The starting design was a 126-residue nanobody against part of the putative chloroplastic GTP diphosphokinase RSH1 from Pentapetalae.

Target sequence: MSSREFVDTITRDLLGSRVFVFTPGGEIKHLPKGATVIDYAYMIHTEIGNKMVAAKVNGNLVSPLHVLANAEVVEIITYNIVY

Starting nanobody: QVQLQESGGGLVQAGGSLRLSCAASGNISRIVRMGWYRQAPGKERELVASITRLGITNYADSVKGRFTISRDNAKNTVYLQMNSLKPEDTAVYYCAAYKLTGLGDDPLLFERKQYWGQGTQVTVSS

All structures and outcomes here were predicted by computation, and none was measured. Numbering runs sequentially along each chain, with no antibody scheme.

The nanobody sat across the target's helical residues I38 to N50. From CDR1, V32 touched target I38 and R33 lay against target Y42. CDR2 covered target P32, A35, Y42 and M43, and its R53 formed a salt bridge with target D39. CDR3 spread hydrophobic side chains over the target's L61 to L65 loop and neighbouring strand, while its R112 hydrogen bonded to the target backbone.

## Round 1

The swap was R33->N in CDR1, where arginine had rested on target Y42 and hydrogen bonded to target N50. The variant was predicted to bind more tightly and became the best design so far.

N33 kept only the Y42 contact. Elsewhere, binder L47 and S50 engaged target T46 and binder N58 bonded to the backbone of target Y42, while binder R30 and L108 lost contacts with target L65 and A54. The shorter side chain probably let this face settle closer to the helices.

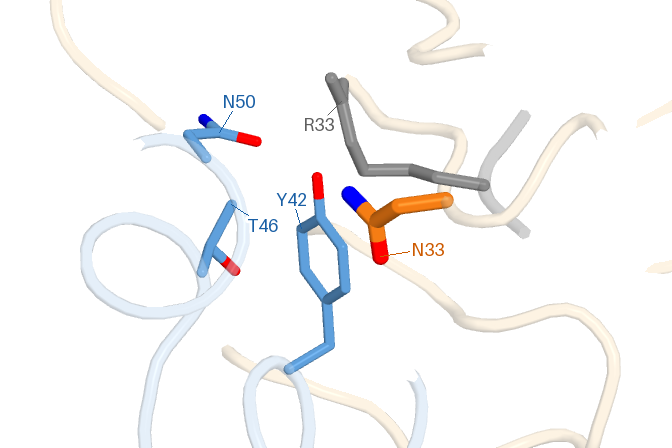
R33->N beside target Y42, T46 and N50, with the old side chain gray, the new one orange and target residues blue. Only one of the repeated predictions is pictured each time, with dashes for its possible hydrogen bonds; the description keeps to bonds found in a majority of the models.

## Round 2

S50->E and Y98->H were tried together. Serine had hydrogen bonded to target T46, and tyrosine had leaned on target N50. Predicted binding was weaker, and the pair was dropped.

E50 still bonded to target T46 and H98 bonded to target Y42 and N50, but the contacts recently gained by binder L47 and N58 disappeared. Glutamate may have crowded that patch, though the swaps were not separated.

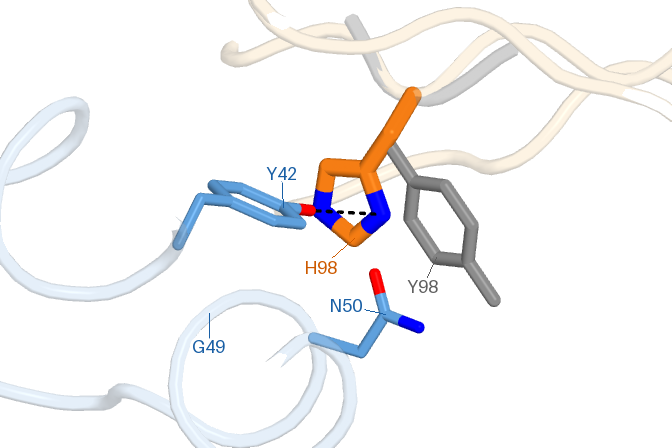
Y98->H with target Y42, G49 and N50.

## Round 3

This round combined R30->Y, P107->L and R112->W. R30 had grazed target L65, P107 had touched target V62, and R112 had bonded to target Y79 and the backbone of N50 and M52. The variant was predicted to bind more weakly than the best design so far.

Y30 rested on target L65, L107 only brushed the target loop, and W112 reached target I38 while keeping just the M52 bond. Binder L103 also left the loop, so the added bulk may have displaced CDR3.

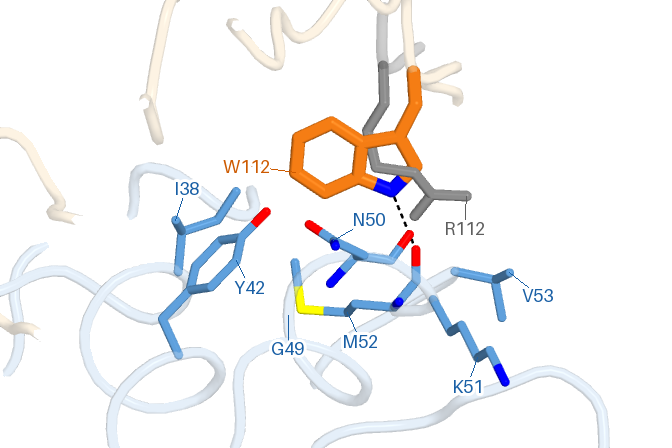
R112->W among target I38, Y42 and G49 to V53.

## Round 4

S50->H alone replaced the serine bonded to target T46. Binding was predicted to weaken.

Histidine kept that bond and added contact with target Y42, but binder T52 came off Y42 and binder L103 off target P64 and L65. As with glutamate, the likely problem was too much bulk in a space suited to serine.

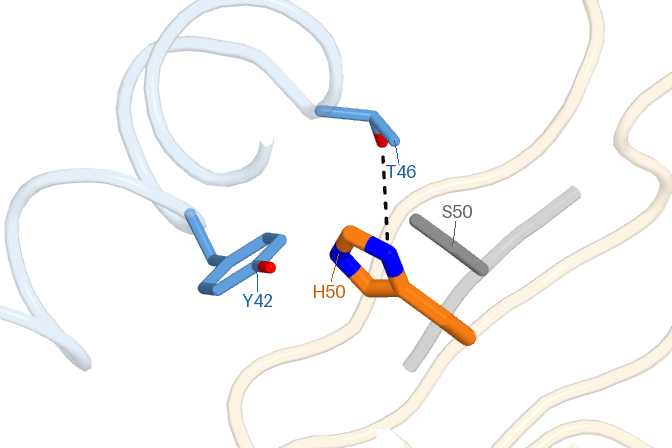
S50->H next to target Y42 and T46.

## Round 5

T52->F changed a CDR2 threonine that lay against target Y42. This design was predicted to bind much more weakly.

No reliable pose emerged, so its contacts could not be read. A phenyl ring plausibly did not fit where CDR2 met the helix.

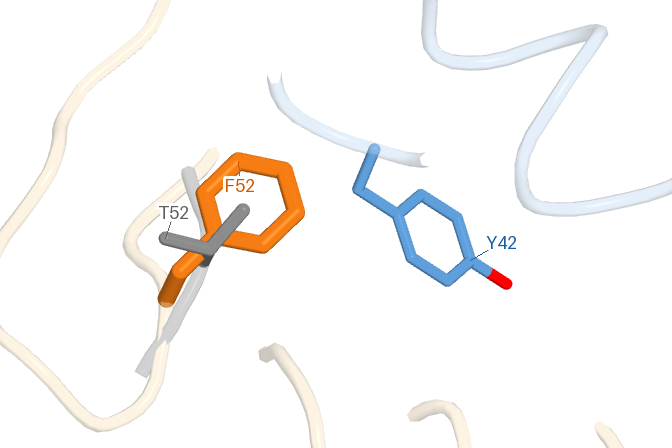
T52->F with target Y42.

## Round 6

V32->L lengthened a CDR1 side chain touching target I38 and Y42. The prediction was for weaker binding, so valine stayed.

Leucine touched the same two residues, and binder L108 gained target A54. These contacts did not explain the decline.

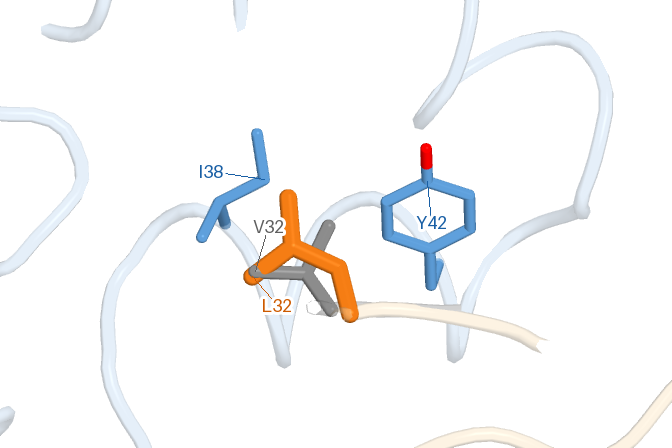
V32->L against target I38 and Y42.

## Round 7

The swaps were R30->Q, Y98->H and L103->H. R30 had skimmed target L65, Y98 had touched target N50, and L103 had covered target P64 and L65. Predicted binding was about the same, and none was kept.

Q30 and H103 made no lasting contact, whereas H98 touched target Y42 and bonded to target N50, and binder R112 added a bond to the backbone of target G49. Either gains offset losses, or positions 30 and 103 contributed little.

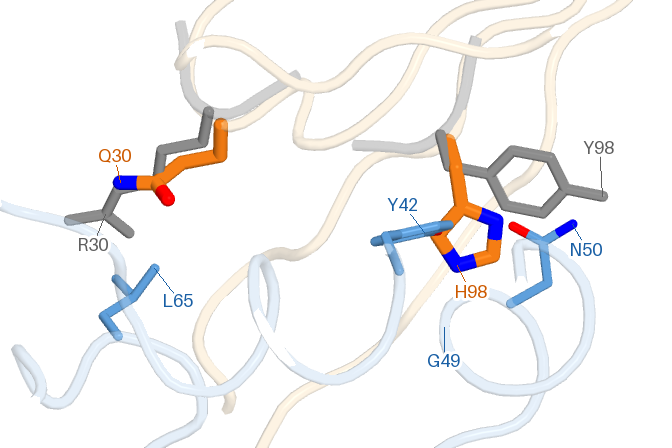
Y98->H and R30->Q with target Y42, G49, N50 and L65.

## Round 8

L54->V and N58->D both fell in CDR2. Leucine had sat on target A35 and D39, and asparagine had bonded to the backbone of target Y42. The pair was predicted to bind much more tightly, and both swaps were carried forward.

V54 kept the same partners, while D58 bonded to both the backbone and side chain of target T46. Binder T52 gained a bond to target D39, and binder I56 reached target L31 and P32. A smaller hydrophobe and a carboxylate accepting two hydrogen bonds may have seated CDR2 better, but neither swap could be credited alone.

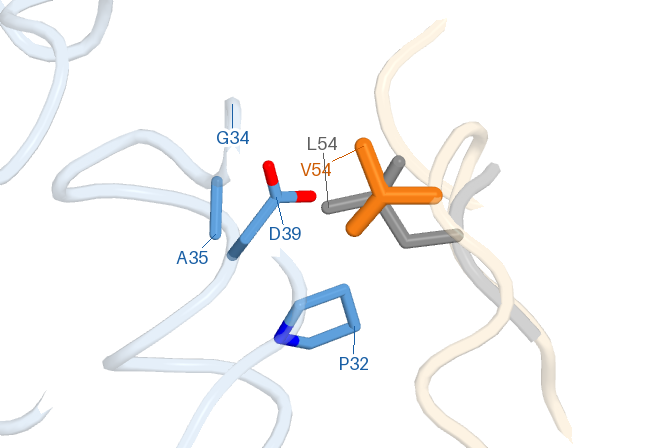
L54->V near target P32, G34, A35 and D39.

## Round 9

T52->V was paired with R112->M. Threonine had bonded to target D39 and touched target Y42, while arginine had bonded along the target backbone from N50 to M52. Predicted binding hardly moved, so the best design so far stood.

V52, similar in shape to threonine, stayed on target Y42. M112 met target I38, and binder F110 gained target A54. New hydrophobic contact may have compensated for the lost hydrogen bonds.

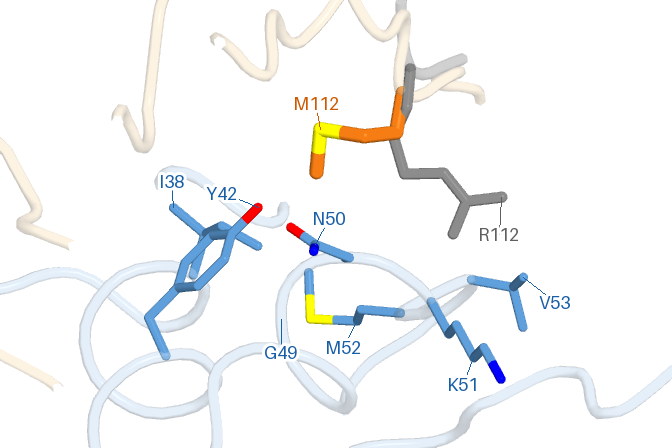
R112->M among target I38, Y42 and G49 to V53.

## Round 10

Y98->V removed a ring that had touched and hydrogen bonded to target N50. The variant was predicted to bind about as tightly as before and was not adopted.

Valine only grazed target Y42 and N50, suggesting that tyrosine's contacts had brought little net benefit.

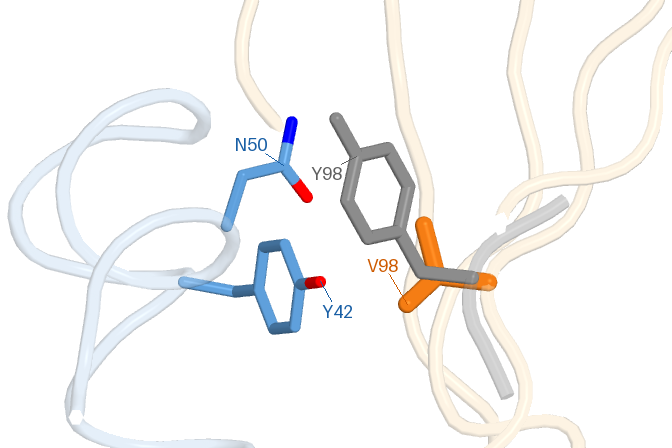
Y98->V beside target Y42 and N50.

## Round 11

I56->F, Y98->N and P107->F came together. Isoleucine had nestled among target L31, P32, D39 and M43, tyrosine had bonded to target N50, and proline had brushed target S63 and P64. The result was weaker predicted binding.

N98 bonded to target Y42 and N50, and F107 remained peripheral. F56 no longer touched target D39, and binder T52 lost its bond to that residue. The ring at 56 may have nudged CDR2 outward, though its effect was not isolated.

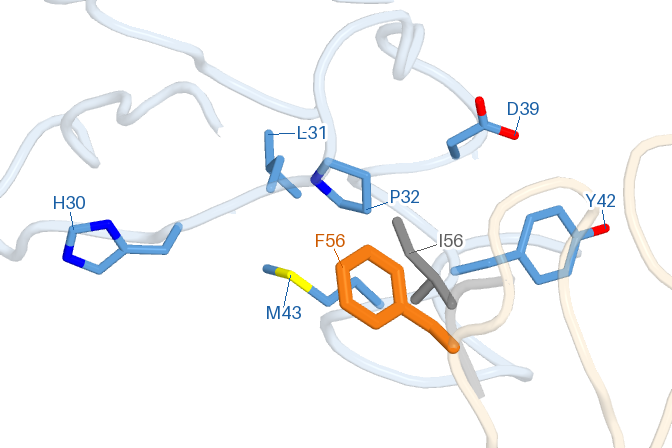
I56->F with target H30, L31, P32, D39, Y42 and M43.

## Round 12

L100->Y replaced a CDR3 leucine lying on target P64 and L65. The nanobody was predicted to bind more weakly.

Tyrosine kept target P64 but traded L65 for I38, and binder V32 lost target Y42. Leucine's smaller, nonpolar side chain probably matched the loop better.

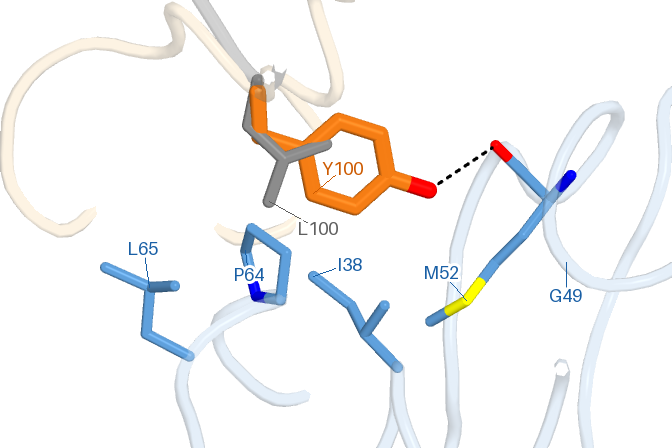
L100->Y among target I38, G49, M52, P64 and L65.

## Round 13

Y98->F took the hydroxyl off the tyrosine bonded to target N50. Predicted binding was essentially unchanged, and tyrosine stayed.

Phenylalanine still touched target N50 without the hydrogen bond, again implying that this bond was dispensable.

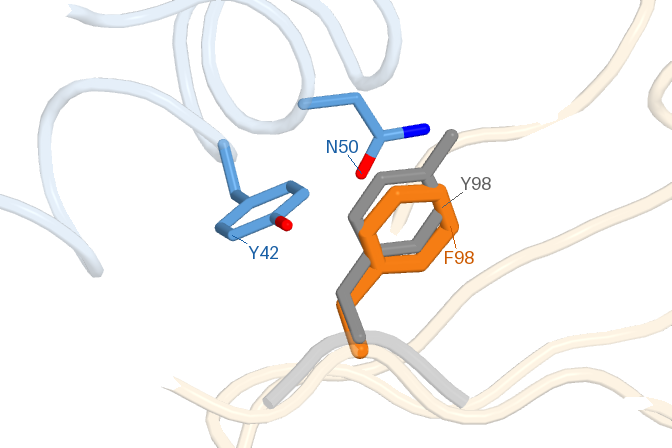
Y98->F next to target Y42 and N50.

## Round 14

CDR3 received Y98->D, R112->N and Q114->R. Y98 had bonded to target N50 and R112 to the target backbone from N50 to M52, while Q114 had no stable partner. Tighter binding was predicted, making this the best design so far.

D98 and N112 both bonded to target Y42, and N112 also bonded to the backbone of target G49. R114 lay on target N50 and formed a salt bridge with target E47, while framework Y37 switched its bond from target N50 to E47. The gain may have come from this polar network as a whole.

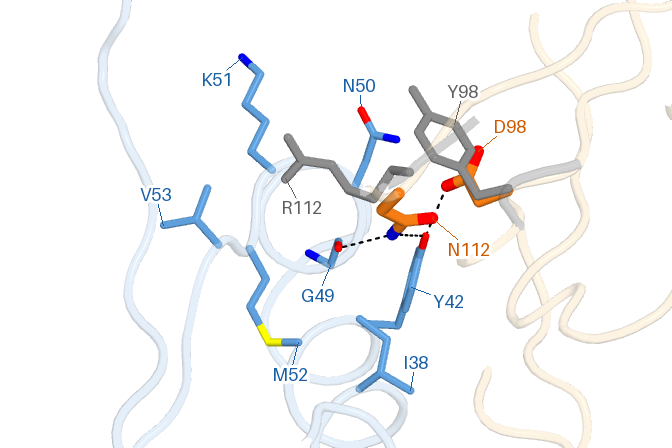
R112->N and Y98->D with target I38, Y42 and G49 to V53.

## Round 15

R114->L replaced the arginine that paired with target E47 and rested on target N50. This variant was predicted to bind more weakly.

Leucine scarcely reached target N50, and the salt bridge was gone. Binder Y37 lost target E47, and binder N112 exchanged its bond to target Y42 for more backbone bonds. Arginine's charge and reach seemed to organize the network.

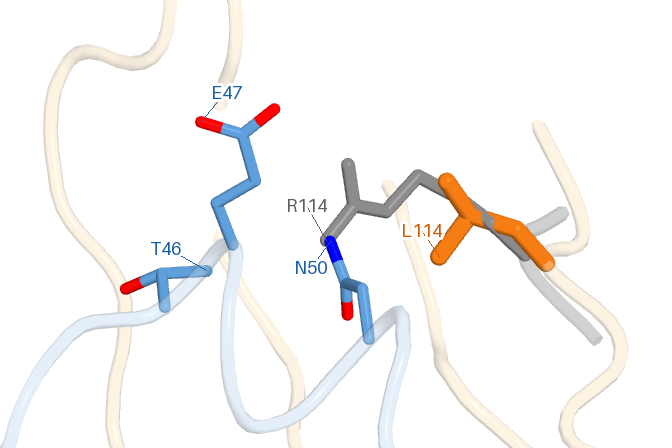
R114->L near target T46, E47 and N50.

## Round 16

V32->P altered the valine resting on target I38 and Y42. Predicted binding became far weaker.

Proline kept both contacts, but binder Y37, L47 and T52 lost their interactions with target E47, T46 and D39, respectively. Its constrained backbone may have reshaped CDR1 and shifted the wider interface.

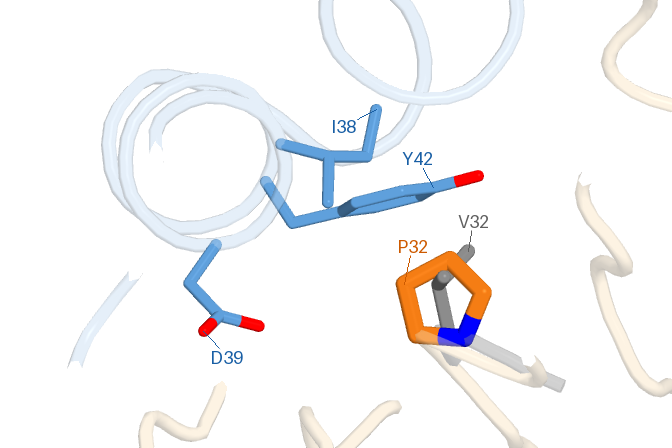
V32->P beside target I38, D39 and Y42.

## Round 17

This round brought S50->H, V54->T and F110->I. Serine had bonded to target T46, valine had touched target A35 and D39, and phenylalanine had lain among target M52, V53 and P64. The combination was predicted to bind much more weakly.

The variant could not be placed on the target with confidence. Histidine at 50 had already been unfavorable alone, and a more polar residue at 54 or loss of the ring at 110 may have added to the cost.

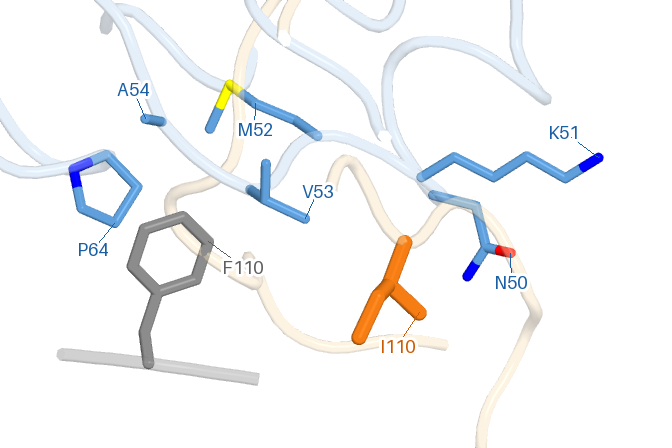
F110->I, laid onto the earlier design's pose, with target N50 to A54 and P64.

## Round 18

R30->S, D98->G and N112->S shortened three side chains. R30 had touched target L65, D98 and N112 had bonded to target Y42, and N112 had also engaged target G49 and N50. Much weaker binding was predicted.

S30 and G98 had no stable partners, S112 made only glancing contact, and binder L103 left the target loop. Dismantling the bonds around target Y42 was a likely cause, perhaps with glycine loosening CDR3.

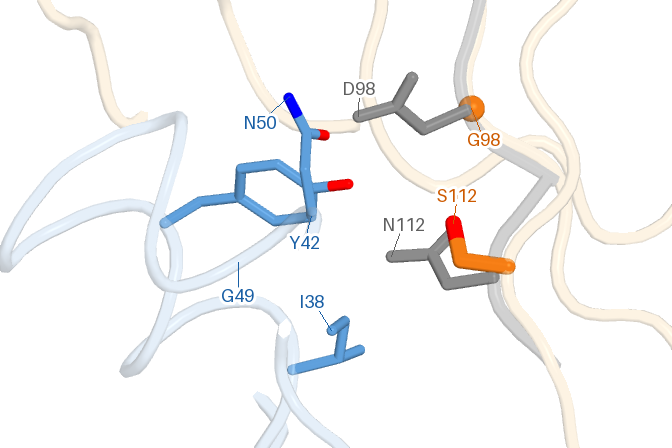
N112->S and D98->G with target I38, Y42, G49 and N50.

## Round 19

D58->G and R114->K replaced the aspartate bonded twice to target T46 and the arginine paired with target E47. The design was predicted to bind more weakly and was set aside.

G58 and K114 merely brushed target T46 and N50, respectively. Lysine formed no salt bridge despite its charge, and binder Y37 and D98 lost their bonds to target E47 and Y42. Losing either polar anchor could have accounted for the decline.

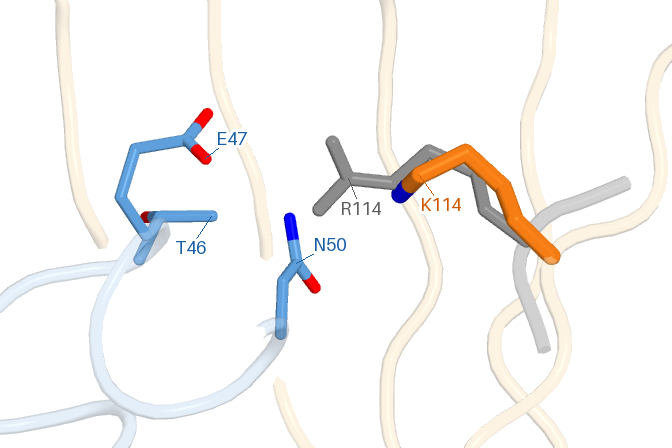
R114->K near target T46, E47 and N50.

## The resulting design

The best design overall came from round 14 and was predicted to bind much more tightly than the start, with a confidently modelled interface. It carried R33->N, L54->V, N58->D, Y98->D, R112->N and Q114->R.

Final nanobody: QVQLQESGGGLVQAGGSLRLSCAASGNISRIVNMGWYRQAPGKERELVASITRVGITDYADSVKGRFTISRDNAKNTVYLQMNSLKPEDTAVYYCAADKLTGLGDDPLLFENKRYWGQGTQVTVSS

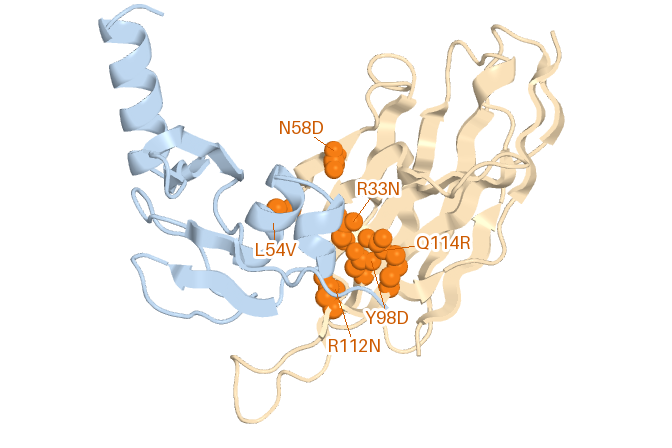
The whole final complex, with the target pale blue, the binder pale orange and side chains that differ from the start as orange spheres.

Against the target's helical face around I38, D39 and Y42, the predictions favored compact binder residues: V32, N33, S50, T52 and V54, with I56 extending toward target L31 and P32. Beside them they favored a polar network, with binder D58 on target T46, binder D98 and N112 on target Y42, and the long, positive R114 reaching target E47. Support for most of that network came from combined swaps, and only R114 was tested singly. Over the target's V53 and its L61 to L65 loop, the favored design kept hydrophobic side chains, notably L100 and F110.

The predictions argued against extra bulk at binder positions 32, 50, 52 and 100, especially a ring at 52. They also disfavored proline at 32, losing the arginine at 114, and combinations that cut the polar anchors back to glycine or serine. Position 98 tolerated several residues before the network formed. Overall, they favored side chains that left their neighbours' contacts intact, since keeping a residue's own contacts was often not enough.